How can a small protein grip a surface where greasy side chains lie among charges of both signs? Burying the former pays, but stripping water from the latter costs. Our target, a bacterial gamma-glutamylcyclotransferase, poses this problem to a 66-residue minibinder. All structures and binding effects here are computed, not measured.

Target: MKQNIACLGWGSLIWDPRNLPIQRSWFNDGPLIPVEFARQSKDDRITLVISPDARPVRSLWTLMDSDSLEVAKERLRQRERTKLKYIDDWSRGRPSPPTIPMLSEWAHARNVDAAIWTALPQGLNGDDNEKPGVEDVLKHLRALSGTARDNAEQYIRRAPRQIDTAYRRRIEAELHWLPTAGDK

Starting binder: QDEASAADAFFRVLEALIREDFAEVRKLLQEHKERYGPEIARRFYSDFRRIYEQILRDNPDALLRN

This is the structural model for those sequences.
């Protein structure tokens, strides 16, 4: 029984999937998902995560090169270097999750049988699971220097242009870290 | 006119809203209601309202510019 398993993405999976087994490049018509630059990584980047109160964006998606949901989830867990509890999934016959309320309809229209995505927690300066305010995010980014600053800037600028979040607009206005649209 | 097609078409309304293209929102909303009926559109109205309220929180003058 072959399953079409989608992986949803909005951040570094798009330009750096590493060894994640995906069939092709990313489609730009994924479901609407509320994401925001609201998680401090270990290397001090501010990364995109699901943020329930955020303005939703059109996510990207691809098909996994696997027809086993368990395998696909484990491979995404490995790529993210995280716990399996931070890898969410949906499969046909289940209602759409609260964070992606039209997922089942999106999937049906595209013959997608299951979907996986990351649900890493928000947090900044040790305040885990709490959405940082935009002023705290800006303060954090302004304080960076050297390689940490360069990496944080490139992560934000490489995020697909369609991931047009409220914090991104503030970062662009105040730090001038404009999206890298890529070639064309 | 199945429900999945109506939902997929409604993403275009929501995308226009996210871009703050309110003229396009009005046009696409009307087209959606004419094609699928108001009962189907109602299922997506809470998502529409939530995004609209988020836009006003982020940019209180959005409607004055458009």

Problem. The starting binder has no reliable placement on the target. Is I to W at position 51, in its third helix, worth synthesizing for tighter binding?

Solution. No, it is predicted to bind worse. The variant also fails to settle, so contacts cannot explain why.

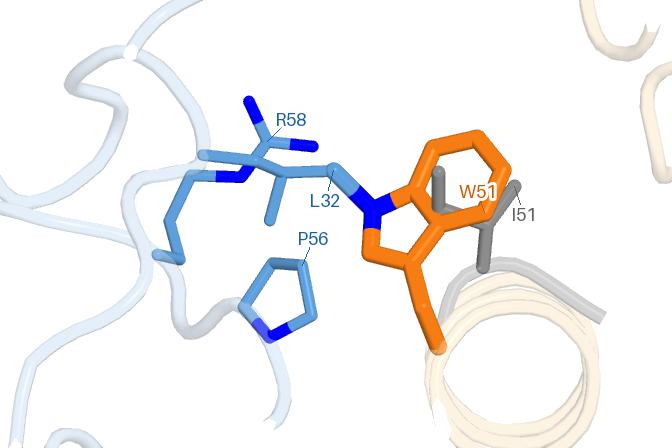
I to W at position 51 near target L32, P56 and R58, with the old binder overlaid on the new pose (old side chain gray, new orange, target blue). Throughout, dashed lines are the polar contacts of just the one model drawn; the text follows the consensus of the predictions, so the two can differ.

Problem. Could A to V at position 7, in the starting binder's first helix, give a tighter hold?

Solution. Yes, a far tighter predicted hold, making this the current lead. The binder now settles, with V7 against target E105. The added methyl groups probably fill space that alanine leaves open.

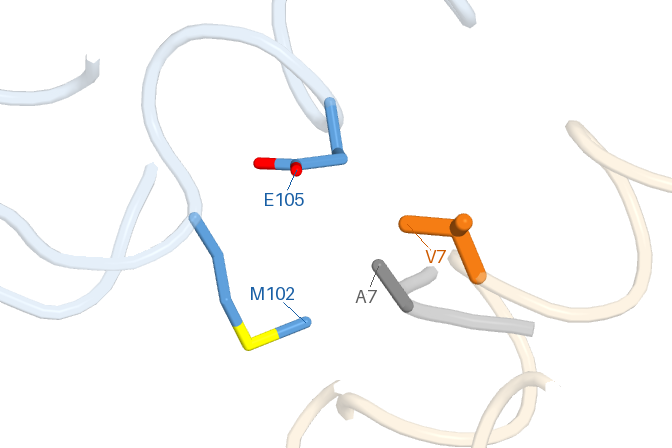
A to V at position 7, with target M102 and E105.

Problem. Binder F11 nestles among target L32, R58, M102 and W106, F44 meets target M102 and E105, and R50 grazes target P101. How would you rate F to Y at positions 11 and 44, with R to G at position 50?

Solution. Harmful, the prediction says. Y11 loses target M102, Y44 loses target E105, and G50 has no lasting partner, while binder D47 comes near the like-charged E105. The hydroxyls may suit this greasy patch poorly, and glycine may loosen the helix.

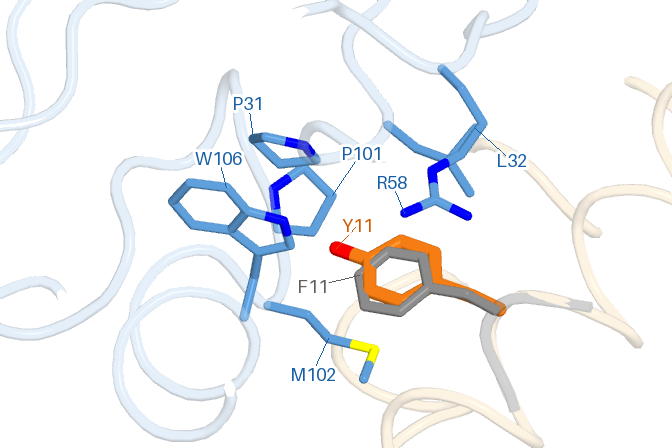
F to Y at position 11, with target L32, R58, M102 and W106.

Problem. Starting from those same contacts, are F to Q at position 11 and R to W at position 50 tolerated without loss of affinity?

Solution. No, predicted affinity falls sharply, and the binder's placement becomes uncertain. Losing the well-packed ring is a plausible cause, though the tryptophan may contribute.

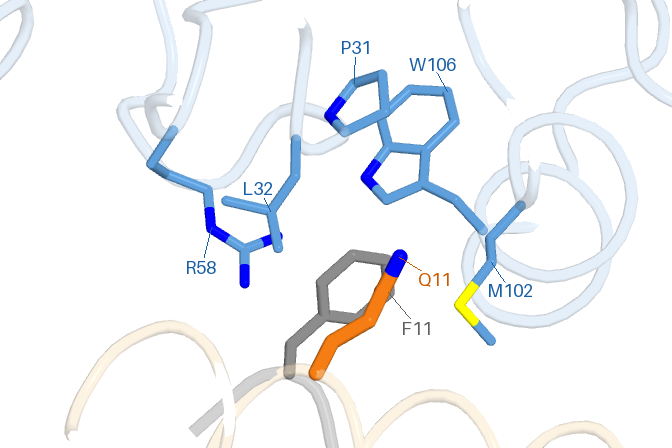
F to Q at position 11, with target L32, R58, M102 and W106.

Problem. In the first helix, L14 rests on target L32 and M102. How does L to Y at position 14 change affinity?

Solution. It is expected to lower it. Y14 keeps both partners and binder E20 gains a salt bridge to target R169, but binder I18 slips off target R55 and P56. The larger ring may lift that neighbor away.

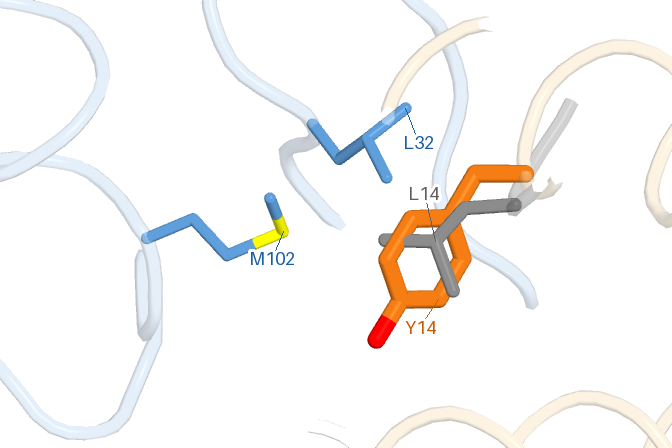
L to Y at position 14, with target L32 and M102.

Problem. On the same helix, D8 forms a salt bridge with target R110. Is D to V at position 8 worth making?

Solution. No, modelled binding is far worse, with no dependable docking. Valine cannot pair with arginine, which suggests that the bridge helps anchor the helix.

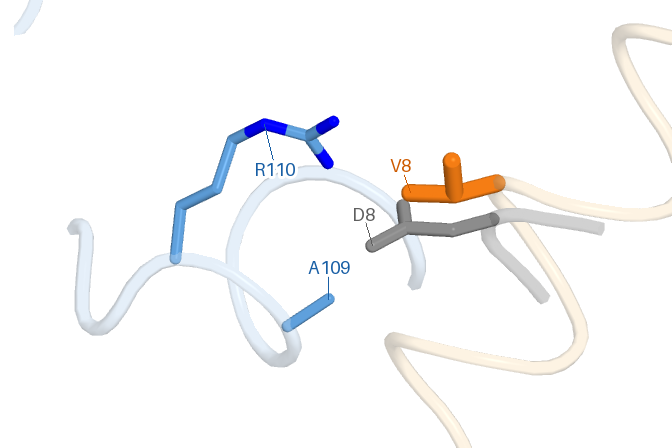
D to V at position 8, overlaid on the earlier pose, with target A109 and R110.

Problem. Binder E20, in a loop, and D58, in the third helix, both pair with target R55, while binder R43 brushes target E105. Could E to R at position 20, R to I at position 43 and D to A at position 58 tighten the hold?

Solution. No, the predicted hold is far looser, and no clear arrangement emerges. Removing the acids around R55 while adding a positive charge probably hurts, though this trial isolates no replacement.

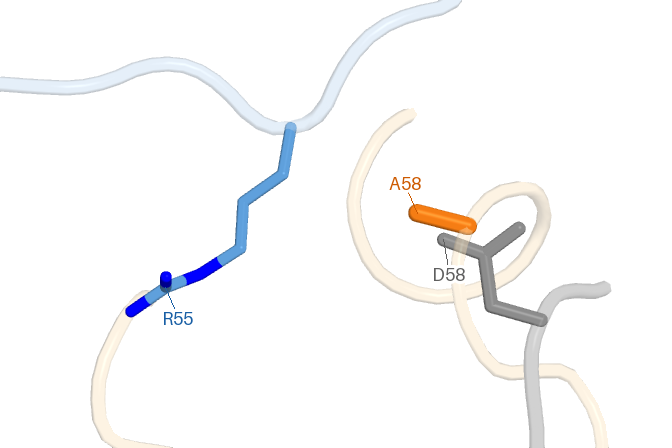
D to A at position 58, with target R55.

Problem. Binder E15 lies along target R58 in a salt bridge, F44 touches target M102 and E105, and I55 skims target R55. How would you rate E to V at position 15, F to L at position 44 and I to V at position 55?

Solution. Very harmful to computed binding, with no trustworthy placement left. The lost charge pair, the lost ring or both may be responsible.

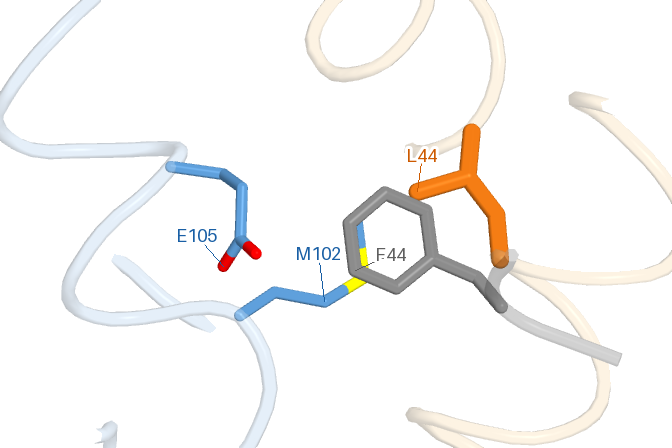
F to L at position 44, overlaid on the earlier pose, with target M102 and E105.

Problem. Binder E3, early in the first helix, has no regular partner, and I55 only just reaches target R55. Are E to F at position 3 and I to V at position 55 tolerated?

Solution. Yes, predicted affinity even improves, and both join the current lead. F3 lies against target E105 and H108, V55 settles onto R55, and binder R43 now leans on E105. The ring plausibly extends the interface, but we cannot divide the credit.

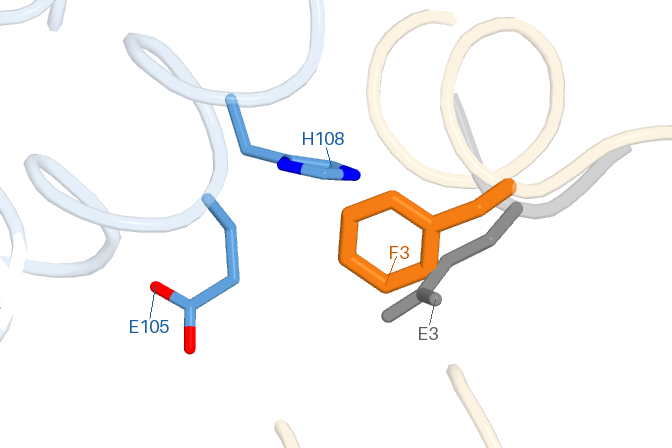
E to F at position 3, with target E105 and H108.

Problem. Binder F10 touches target M102, and D47 touches target P101. Binder I18 contacts target L32, R55 and P56, with a backbone hydrogen bond to R55. How do F to D at position 10, I to T at position 18 and D to H at position 47 change affinity?

Solution. They are predicted to lower it greatly, leaving no settled complex. Aspartate and threonine are probably too small and polar to replace the hydrophobic packing, and histidine's share is unknown.

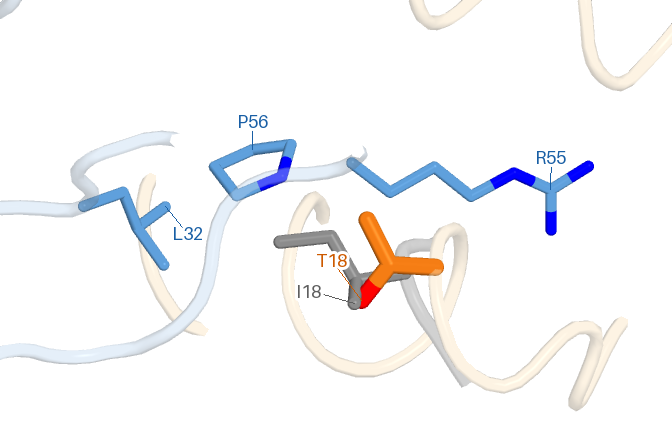
I to T at position 18, with target L32, R55 and P56.

Problem. In the third helix, D47 rests on target P101, while F48 and Y52 make no persistent target contact. Are D to K at position 47, F to S at position 48 and Y to F at position 52 worth synthesizing together?

Solution. Yes, predicted binding improves, and all three enter the current lead. K47 packs against target E105 and forms a salt bridge with it, S48 meets target M102, and F52 stays uninvolved. Binder V7, R50 and I51 also gain contacts with target A109, P52 and L32, respectively. Reversing the charge near E105 is an attractive explanation, though untested alone.

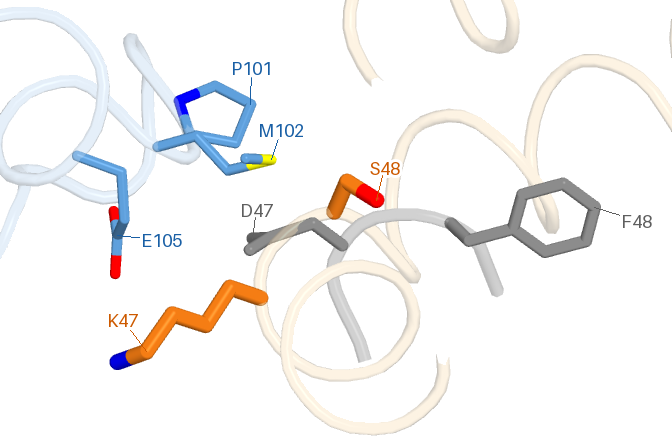
D to K at position 47 and F to S at position 48, old binder overlaid, with target P101, M102 and E105.

Problem. I40, in the binder's third helix, has no lasting target contact. Could I to R at position 40 give a tighter hold?

Solution. No, the modelled hold is far looser, and docking becomes unreliable. Interface contacts do not explain this.

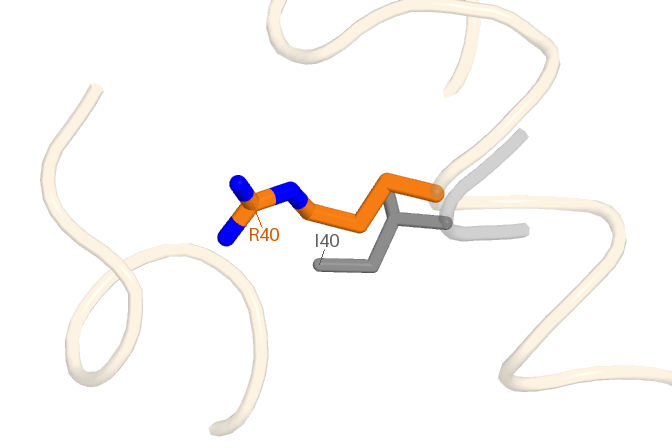
I to R at position 40, with no target residue close enough to draw.

Problem. Q1, in the binder's opening loop, also lacks a steady partner. How would you rate Q to S at position 1?

Solution. Neutral, by prediction, so the current lead stands. Serine does not engage the target either, which probably explains the indifference.

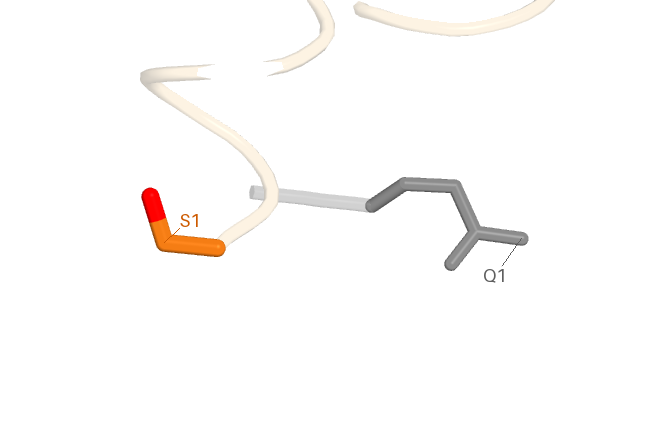
Q to S at position 1, old binder overlaid, with no target residue nearby.

Problem. Binder D8 and E20 form salt bridges with target R110 and R55, respectively. Are D to K at position 8 and E to Y at position 20 tolerated?

Solution. No, much predicted affinity is lost. K8 merely grazes target A109, Y20 leans on R55, and binder F3, A4 and V7 lose packing. New hydrogen bonds from binder Q54 and R57 to the target backbone apparently cannot repay that and the broken bridges.

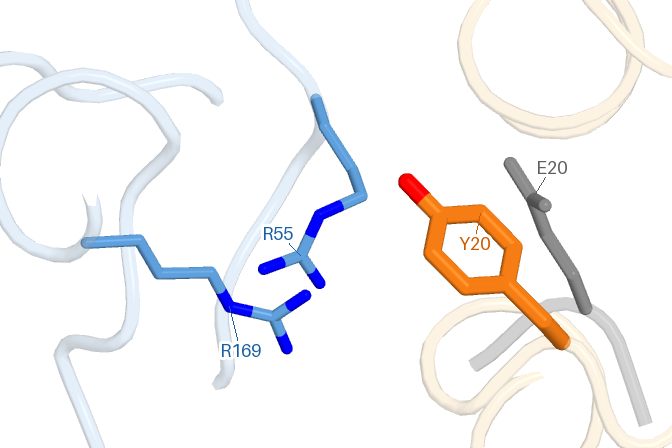
E to Y at position 20, with target R55 and R169.

Problem. Binder F10 sits on target M102, while I40 has no regular target partner. How do F to W at position 10 and I to R at position 40 change affinity?

Solution. They leave predicted affinity about unchanged, and neither is kept. W10 retains M102, R40 finds no steady partner, and binder F44 loses target E105. Since R40 alone fares so badly, tryptophan may compensate, though the contacts do not show how.

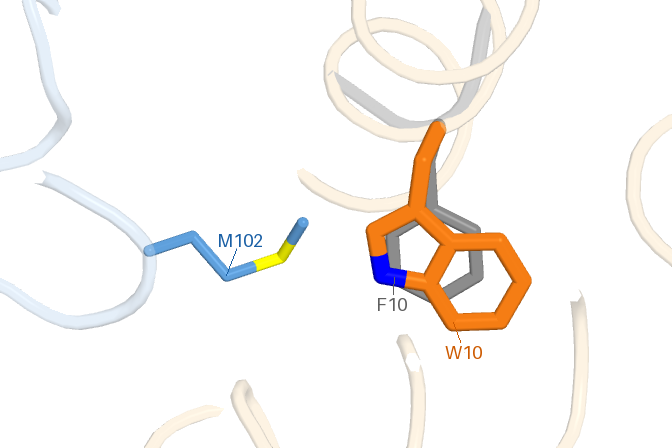
F to W at position 10, with target M102.

The best design carries F3, V7, K47, S48, F52 and V55. It has a confidently modelled interface and is predicted to bind far better than the start.

Final binder: QDFASAVDAFFRVLEALIREDFAEVRKLLQEHKERYGPEIARRFYSKSRRIFEQVLRDNPDALLRN

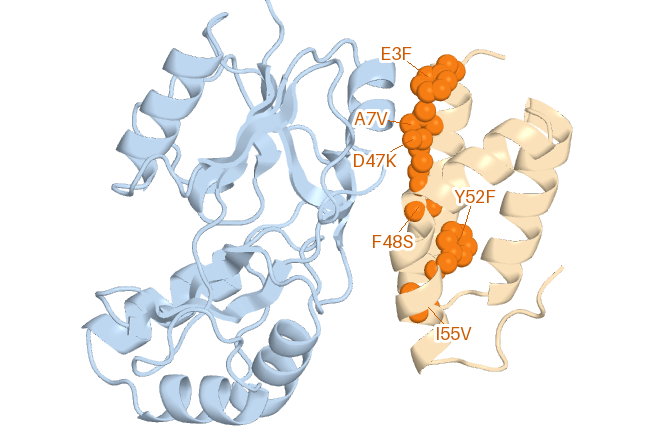
The final complex, with target pale blue, binder pale orange and changed side chains as orange spheres.

What, then, does this target want? The predictions favor a hydrophobic center, with binder F11, L14, I18, F44 and an aromatic ring at position 10 covering the patch around target L32, M102 and W106. Beside target E105 they favor valine at position 7 and, on evidence from combined replacements, phenylalanine at 3 and lysine at 47. Around this center they favor acids at binder positions 8, 15, 20 and 58, facing target R110, R58 and R55, with the clearest case at 8. They disfavor removing or reversing those charges, making the central side chains more polar, and putting a bulky tyrosine at position 14.